# Shaping a nanobody against ribonuclease VapC

A phenylalanine is the only aromatic residue at this site on the bacterial ribonuclease VapC, a mostly helical surface of aliphatic and charged side chains. The binder is a nanobody with three binding loops, CDR1 to CDR3.

Target sequence: MSAEPWFVDTNVLVYIFDDDSPRKQKVARELLDEEADRIVLSTQVLSEFYVTVTRKLARPLSTDRAIEALDALCDLPIHTLGTEVVRLAVRRSARSQVSYWDALIIETALAAGATVLLTEDLQDGQKFGDLRVANPLLGRPT

Starting nanobody: EVQLVESGGGVVQPGGSLRLSCVASRIKRGRIFIAWYRQTPGNQRDWLATIMRRGKAYYADSVKGRFTVSRDNAKNTVYLQMNSLRPEDTALYYCRDIIYDYWGQGTLVTVSS

Folding the sequences together gives this model.
């Protein structure tokens, strides 16, 4: 057993490839360089990554480049979403103000055994059971 | 920032072997996602092999069984072992960090009698 897992959300992952956001890119690249052994992704994150880097960046990646990057990212631990995570996410979103898609990321990170969810979109420091949200652009999580 | 430096190129006869090295500066051990490419004049760079951070390797059909990629994480080095070399293997060989899209300057391999 190495370090406790950190789940990386799509928006943070995408900064690695975003040449138009050099400060955020540097932060995301340093995170990968220094913490790769604890990083976990999911099949949802990989899917969203592909769409985002090919369609939504100011300078989109080519299809070939996005495929190369995706294949390399698959060397990291990838949590496959099962029906149990979906069922938990539906219930979380129904009982709280969290959108279904945010609930899915939260429940996926919990199911992957992560103690930290790295994302820009949720409130830094927010807790969901043993999972803590951290925005890496505000400082390295502890 | 990351710099990649290839070495080990040279002149070798057909059927011979060479071992190329790709050394990365400023990358922590085990975090390098490296691929090897080659280029002949007037052509695009051709992908040859990729080695992942944890050592899983992939090869283009054209080099399977002849080329082997490996890594030494303690030295931040990736190797390309090239066996049974043919004249068509003559090219400039590059290593590339796939995630960050950094390229080395290349090392020349010439296979001729």
């Amino acid at each position: 057993m190495s370090a406790e897992p950190w789940f990386v959300d799509t928006n943070v992952l995408v900064y690695i490839f975003d040449d138009d956001s050099p400060r955020k890119q540097k932060v995301a690249r340093e995170l990968l360089d220094e913490e790769a052994d604890r990083i976990v992704l999911s099949t949802q994150v990989l899917s969203e990554f592909y769409v985002t880097v090919t369609r939504k960046l100011a300078r989109p990646l080519s299809t070939d480049r996005a495929i190369e990057a995706l294949d390399a990212l698959c060397d990291l631990p990838i949590h496959t979403l099962g029906t149990e995570v979906v069922r938990l996410a539906v219930r979380r979103s129904a009982r709280s103000q969290v959108s279904y898609w945010d609930a899915l990321i939260i429940e996926t990170a919990l199911a992957a055994g992560a103690t930290v969810l790295l994302t820009e979109d949720l409130q830094d420091g927010q807790k969901f059971g043993d999972l803590r949200v951290a925005n890496p652009l505000l400082g390295r999580p502890t | 920032e990351v710099q990649l430096v290839e070495s080990g190129g040279g002149v070798v006869q057909p059927g011979g072997s060479l071992r190329l090295s790709c050394v990365a500066s400023r990358i922590k051990r085990g975090r390098i996602f490296i691929a090897w490419y080659r280029q002949t004049p007037g052509n695009q760079r051709d992908w040859l092999a990729t080695i992942m951070r944890r050592g899983k390797a992939y090869y283009a059909d054209s080099v399977k069984g002849r080329f082997t990629v490996s890594r030494d994480n303690a030295k931040n080095t990736v190797y390309l072992q090239m066996n049974s070399l043919r004249p068509e293997d003559t090219a400039l060989y590059y290593c590339r960090d796939i995630i960050y899209d950094y390229w080395g300057q290349g090392t020349l391999v010439t296979v001729s009698s």

All structures and binding effects here are computed, and none is measured. Numbering runs sequentially along each chain, without an antibody scheme. Every swap is made in the nanobody, and each variant is compared with the current lead, initially the starting design.

## Across the three loops

Problem. Does glutamine in place of Arg96, with methionine in place of Ile98, hurt predicted binding?

Solution. Yes, severely. In the lead's CDR3, Arg96 forms a salt bridge with target Glu68, while Ile98 packs against that glutamate and hydrogen-bonds through its backbone to target Arg65. The variant cannot be placed reliably on the target. Losing the positive charge is a plausible cause, but either swap could be responsible.

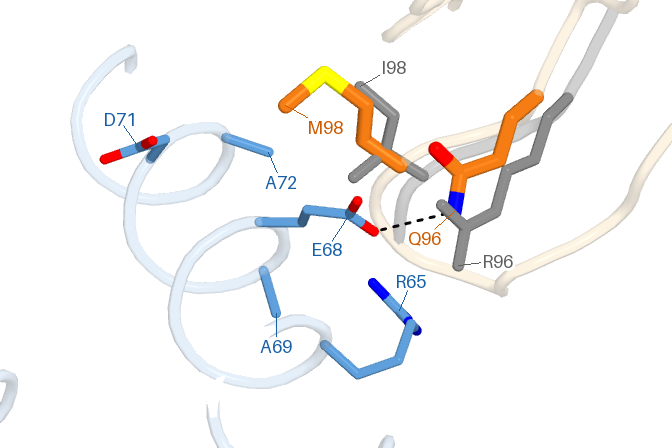
Gln96 and Met98 near target Arg65, Glu68 and Ala72, with old side chains gray, new ones orange and target residues blue. The close-ups each come from a single predicted structure, whose polar contacts are dashed; the text follows the consensus of the predictions, so the two can differ.

Problem. Does serine in place of Arg53 give the target a stronger predicted partner?

Solution. No, an equivalent one, so the lead stays. In CDR2, Arg53 rests on target Ala36 and pairs with Asp37. Serine gives up both and makes a backbone hydrogen bond to target Asp75. The salt bridge appears dispensable, or else the new bond compensates.

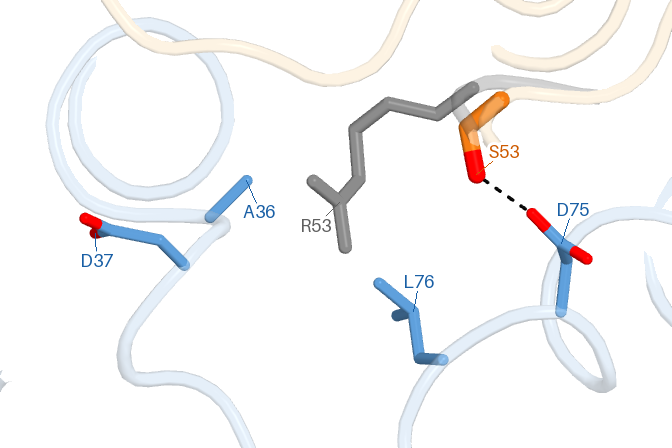
Serine in place of Arg53, with target Ala36, Asp37 and Asp75.

Problem. In what direction, if any, do asparagine in place of Arg31 and tryptophan in place of Ile99 move predicted binding?

Solution. Sharply downward, with no dependable model of the complex. Arg31 in CDR1 hydrogen-bonds to the backbone of target Asp33 and Glu34, and Ile99 in CDR3 nestles against target Phe17, Ala72 and Leu73. Tryptophan may be too bulky for that hydrophobic patch, though its effect is not isolated.

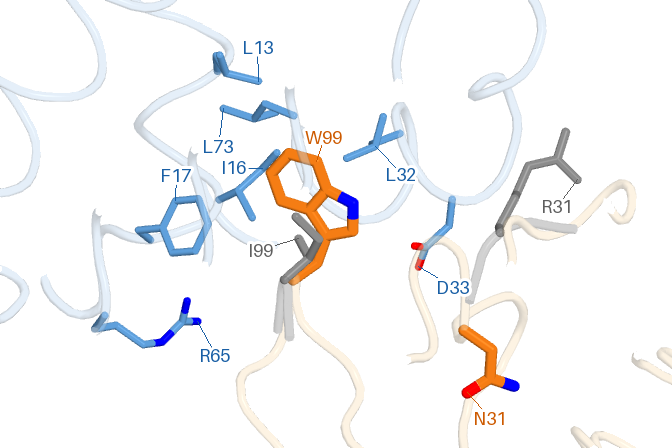
Trp99 and Asn31, with target Phe17, Asp33 and Leu73.

Problem. Does serine in place of the nanobody's Arg29, with leucine in place of Ile99, raise, lower or preserve predicted binding?

Solution. It raises it, and this variant becomes the lead. Leu99 keeps isoleucine's contacts with target Phe17, Leu73 and Arg65, and trades Ala72 for Ala69. In CDR1, Ser29 grazes target Asp33 where arginine made no lasting contact, and the nanobody's Arg31 gains a salt bridge to that aspartate. Leucine's branching may fit the patch better, but the swaps share the credit.

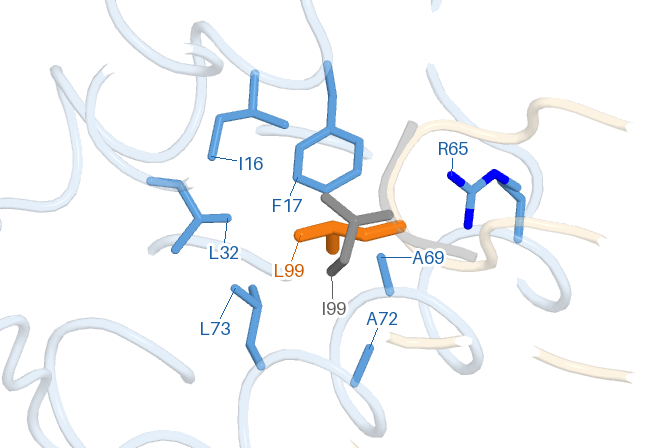
Leucine in place of Ile99, with target Phe17, Ala69, Ala72 and Leu73.

Problem. Does leucine in place of Phe33, with serine in place of Met52, hurt predicted binding?

Solution. No, it helps, and both swaps carry forward. In CDR1, Leu33 keeps phenylalanine's contact with target Ala72 and adds Asp71. In CDR2, methionine lay against target Ala72 and Asp75, whereas serine only brushes Asp75. The nanobody's Leu99 now reaches Ala72, although its Arg31 loses the salt bridge. Smaller side chains may let this helix sit closer.

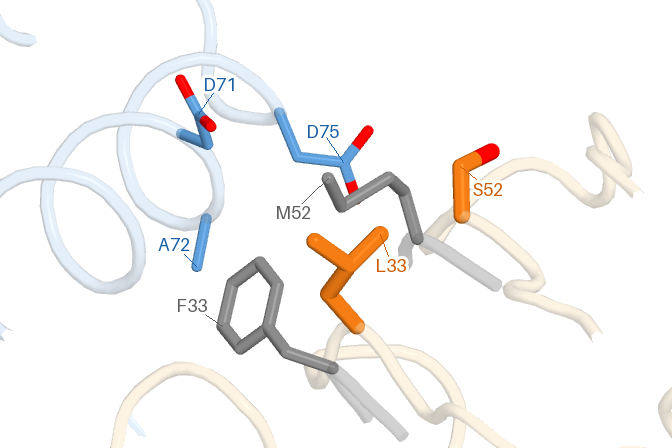
Leu33 and Ser52, with target Asp71, Ala72 and Asp75.

## CDR3 and the target's arginines

Problem. Do asparagine in place of Tyr100 and valine in place of Tyr102 make a stronger predicted partner for the target?

Solution. No, a weaker one. Tyr100 lies against target Ile16, Arg29, Leu32 and Asp33, hydrogen-bonding to Asp33 and the Arg29 backbone. Asparagine retains only packing on Arg29. Val102 loses tyrosine's hydrogen bond to that arginine, and the nanobody's Asp97 ends up near the like-charged target Asp33. Reduced hydrophobic cover and charge repulsion could both contribute.

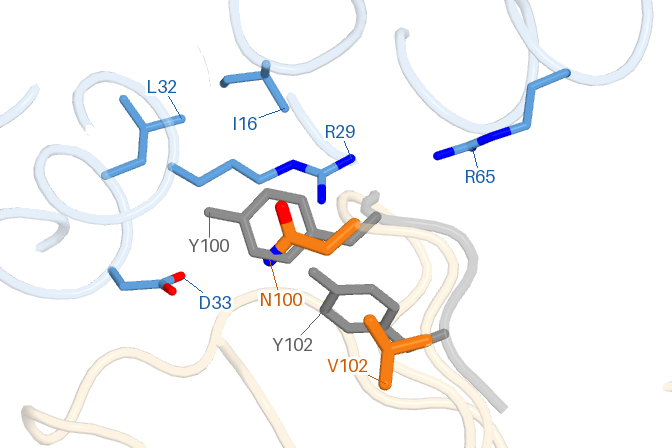
Asn100 and Val102, with target Ile16, Arg29, Leu32 and Asp33.

Problem. Which way, if at all, do tyrosine in place of Arg96 and phenylalanine in place of Tyr102 move predicted binding?

Solution. Downward. Tyr96 only skims target Arg65 and Glu68, so the salt bridge disappears, along with the like-charge approach to Arg65. Phe102 lacks the hydroxyl that bonded to target Arg29. The nanobody's Arg31 and Arg53 pick up contacts with target Asp33 and Ala36, respectively, evidently without making up the loss.

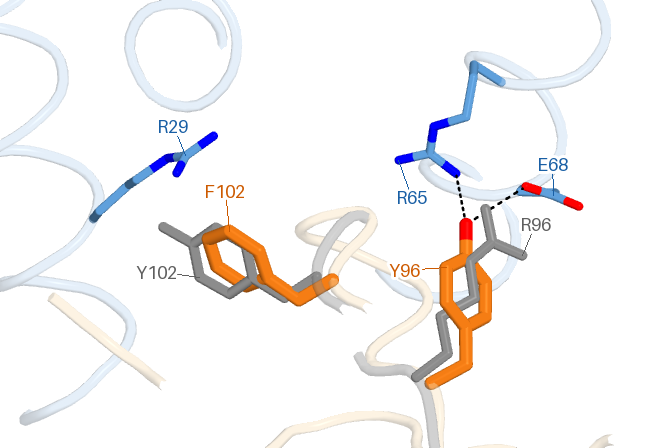
Tyr96 and Phe102, with target Arg29, Arg65 and Glu68.

Problem. Does isoleucine in place of Tyr100 raise, lower or preserve predicted binding?

Solution. It preserves it, and the lead keeps tyrosine. Ile100 packs only on target Arg29 and makes neither of tyrosine's hydrogen bonds. The nanobody's Tyr102 also loses its bond to Arg29, while its Arg31 regains the bridge to target Asp33. These tyrosine bonds thus look expendable, which points toward Arg96 as the costlier loss in the previous variant.

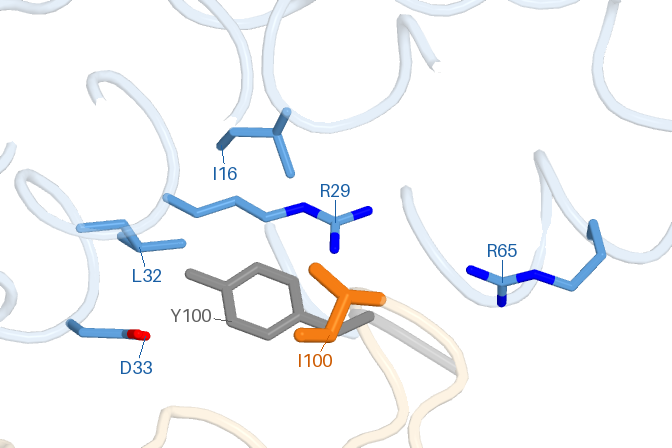
Isoleucine in place of Tyr100, with target Ile16, Arg29 and Asp33.

Problem. Does tyrosine in place of Asp101 hurt predicted binding?

Solution. Yes, greatly. Asp101 packs against target Arg65 and forms a salt bridge with it. Tyrosine still packs there and makes a hydrogen bond, but carries no charge. Since this swap comes alone, it is good evidence that a neutral hydrogen bond cannot stand in for this ion pair.

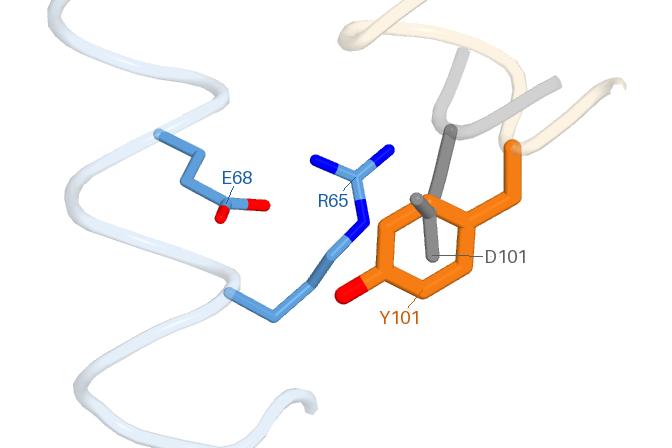
Tyrosine in place of Asp101, with target Arg65 and Glu68.

Problem. With tyrosine in place of Lys28 and tryptophan in place of Tyr100, does the target get a stronger predicted partner?

Solution. No, a weaker one. In CDR1, Lys28 lightly touches target Asp33 and Glu34, and tyrosine brushes only Asp33. Trp100 still covers target Ile16, Arg29 and Leu32, but the hydrogen bonds from positions 100 and 102 vanish. Isoleucine shed those bonds harmlessly, so tryptophan's bulk or the change at 28 may matter more.

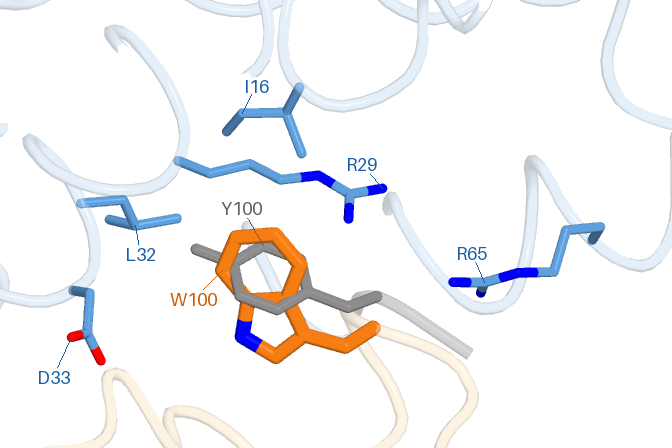
Tryptophan in place of Tyr100, with target Ile16, Arg29, Leu32 and Asp33.

## CDR1 and the neighbouring loops

Problem. In what direction, if any, does predicted binding move with asparagine in place of Arg31 and valine in place of Leu33?

Solution. Downward. Arg31 has only glancing contact with target Ala36 and Asp37 in this lead, and asparagine has nothing steady. The shorter Val33 keeps target Ala72 but loses Asp71, and the nanobody's Leu99 slips off target Ala69. Looser packing along this helix may explain the drop, as may removing a positive charge near acidic residues.

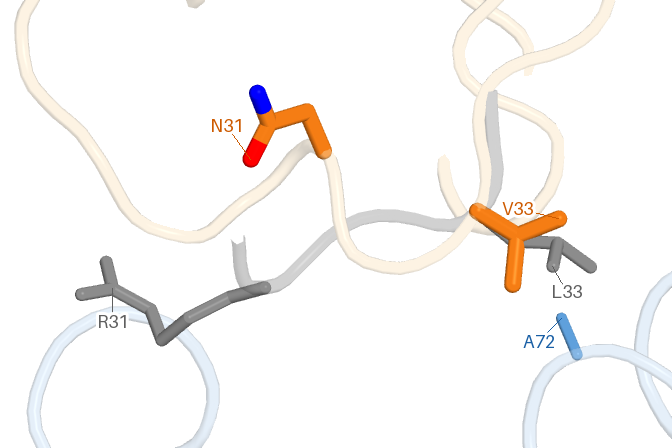
Asn31 and Val33 with target Ala72, the old binder laid onto the new pose.

Problem. Do threonine in place of Lys28 and threonine in place of Ser52 raise, lower or preserve predicted binding?

Solution. They preserve it, and neither is kept. Thr28 packs on target Asp33, and Thr52 on target Asp75, where their predecessors made only faint contact. Pressing a small neutral side chain against these aspartates seems to earn little.

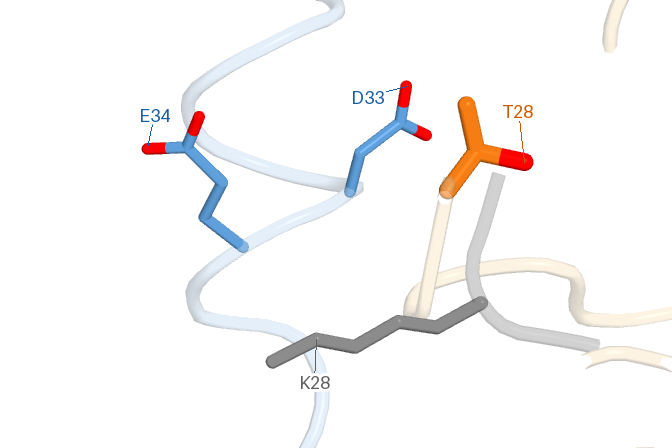
Threonine in place of Lys28, with target Asp33 and Glu34.

Problem. Does leucine in place of Ile32 hurt predicted binding?

Solution. No, it helps, giving a new lead. Isoleucine has no persistent target contact, whereas leucine packs on target Asp75 and Leu76, where the helix gives way to a loop. The nanobody's Leu33 gains a backbone hydrogen bond to Asp75, and its Ile98 reaches target Ala72. Moving the branch one carbon outward apparently lets the side chain reach a hydrophobic partner and settles its neighbours.

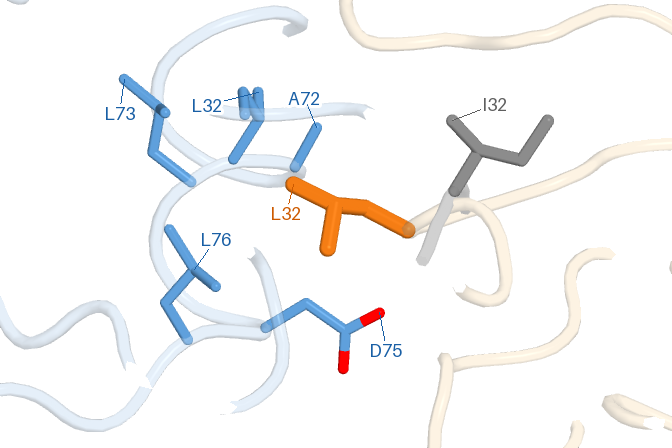
Leucine in place of Ile32, with target Ala72, Asp75 and Leu76.

Problem. Do histidine in place of Ile27 and tryptophan in place of Gly30 offer the target a stronger predicted partner?

Solution. No, an equivalent one, and the lead stands. His27 loses isoleucine's slight contact with target Asp33, while Trp30 gains one that glycine lacked. The nanobody's Leu33 loses its backbone bond to target Asp75 at no evident cost. Both swapped positions probably lie at the rim, where bulk has room.

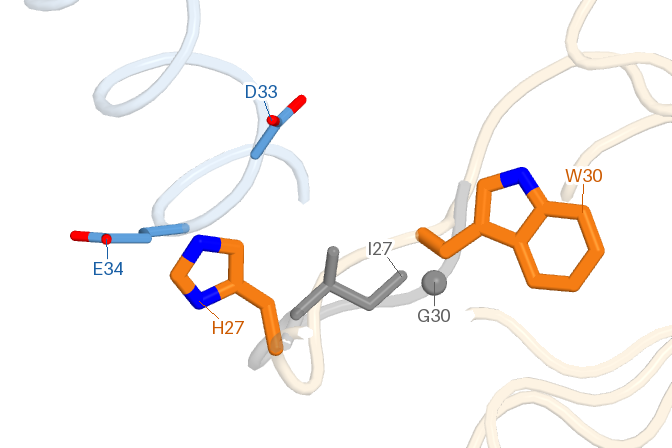
Trp30 and His27, with target Asp33 and Glu34.

Problem. Which way, if at all, do valine in place of Ile98 and leucine in place of Tyr100 move predicted binding?

Solution. It stays put, as does the lead. Val98 retains the backbone bond to target Arg65 and the packing on Glu68 and Ala72. Leu100 drops tyrosine's hydrogen bonds and merely grazes target Ile16, Arg29 and Arg65. Again, an aliphatic side chain seems sufficient at position 100.

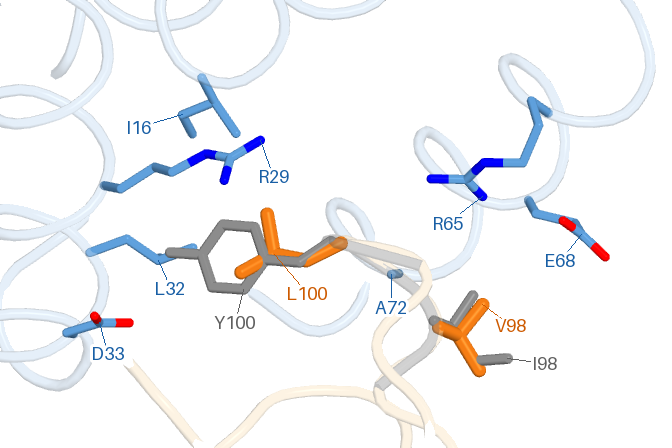
Leu100 and Val98, with target Ile16, Arg29, Arg65, Glu68 and Ala72.

Problem. Does alanine in place of Ser29, with proline in place of Arg96, raise, lower or preserve predicted binding?

Solution. It lowers it drastically, leaving no trustworthy bound arrangement. Ser29 in this lead hydrogen-bonds to the backbone of target Glu34, which alanine's side chain cannot do. Proline removes the charge that pairs with target Glu68 and may distort CDR3. Every variant lacking Arg96 fares worse, though each carries a second swap.

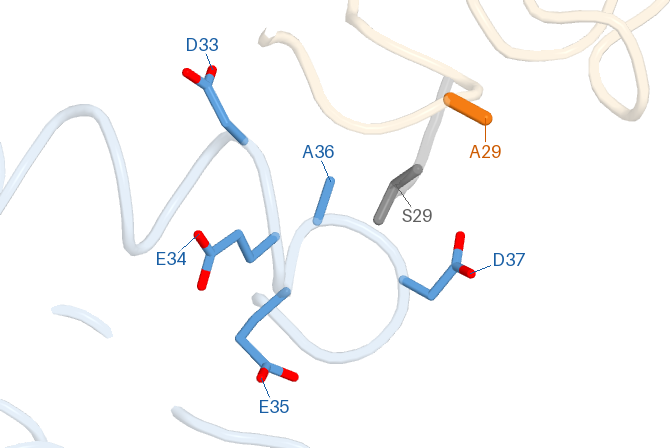
Alanine in place of Ser29 near target Asp33 and Glu34, the variant laid onto the earlier design's pose.

## The whole interface

The best design carries Ser29, Leu32, Leu33, Ser52 and Leu99. It is predicted to bind far better than the start, with a confidently modelled interface.

Final nanobody: EVQLVESGGGVVQPGGSLRLSCVASRIKSGRLLIAWYRQTPGNQRDWLATISRRGKAYYADSVKGRFTVSRDNAKNTVYLQMNSLRPEDTALYYCRDILYDYWGQGTLVTVSS

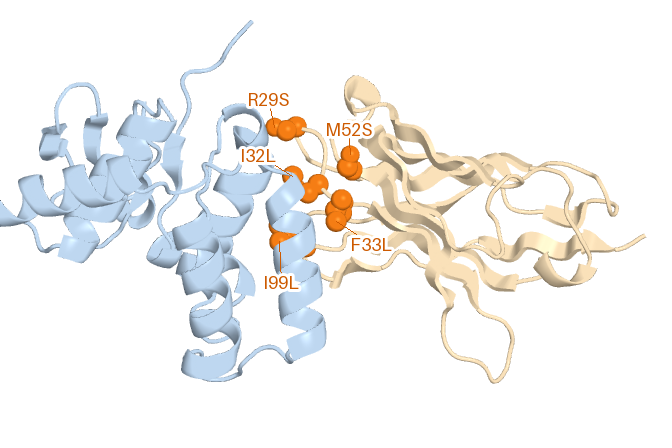
The final complex, target pale blue and binder pale orange, with side chains that differ from the start as orange spheres.

The predictions favor a pair of opposite charges in CDR3: aspartate at 101 for target Arg65 and, less directly shown, arginine at 96 for target Glu68. They also favor medium-sized aliphatic side chains. Leucine at 99 meets target Phe17, Ala69, Ala72 and Leu73, leucine at 33 covers Asp71 to Asp75, and leucine at 32 reaches Leu76. Serines at 29 and 52 accompany gains, though neither is tested alone.

Position 98 accepts isoleucine or valine, and position 100 tyrosine, isoleucine or leucine. Positions 27, 30 and 53 appear permissive. The predictions argue against neutralizing 101 or 96 and, from paired swaps only, against tryptophan at 99 or 100, asparagine at 31 or 100, and valine at 33.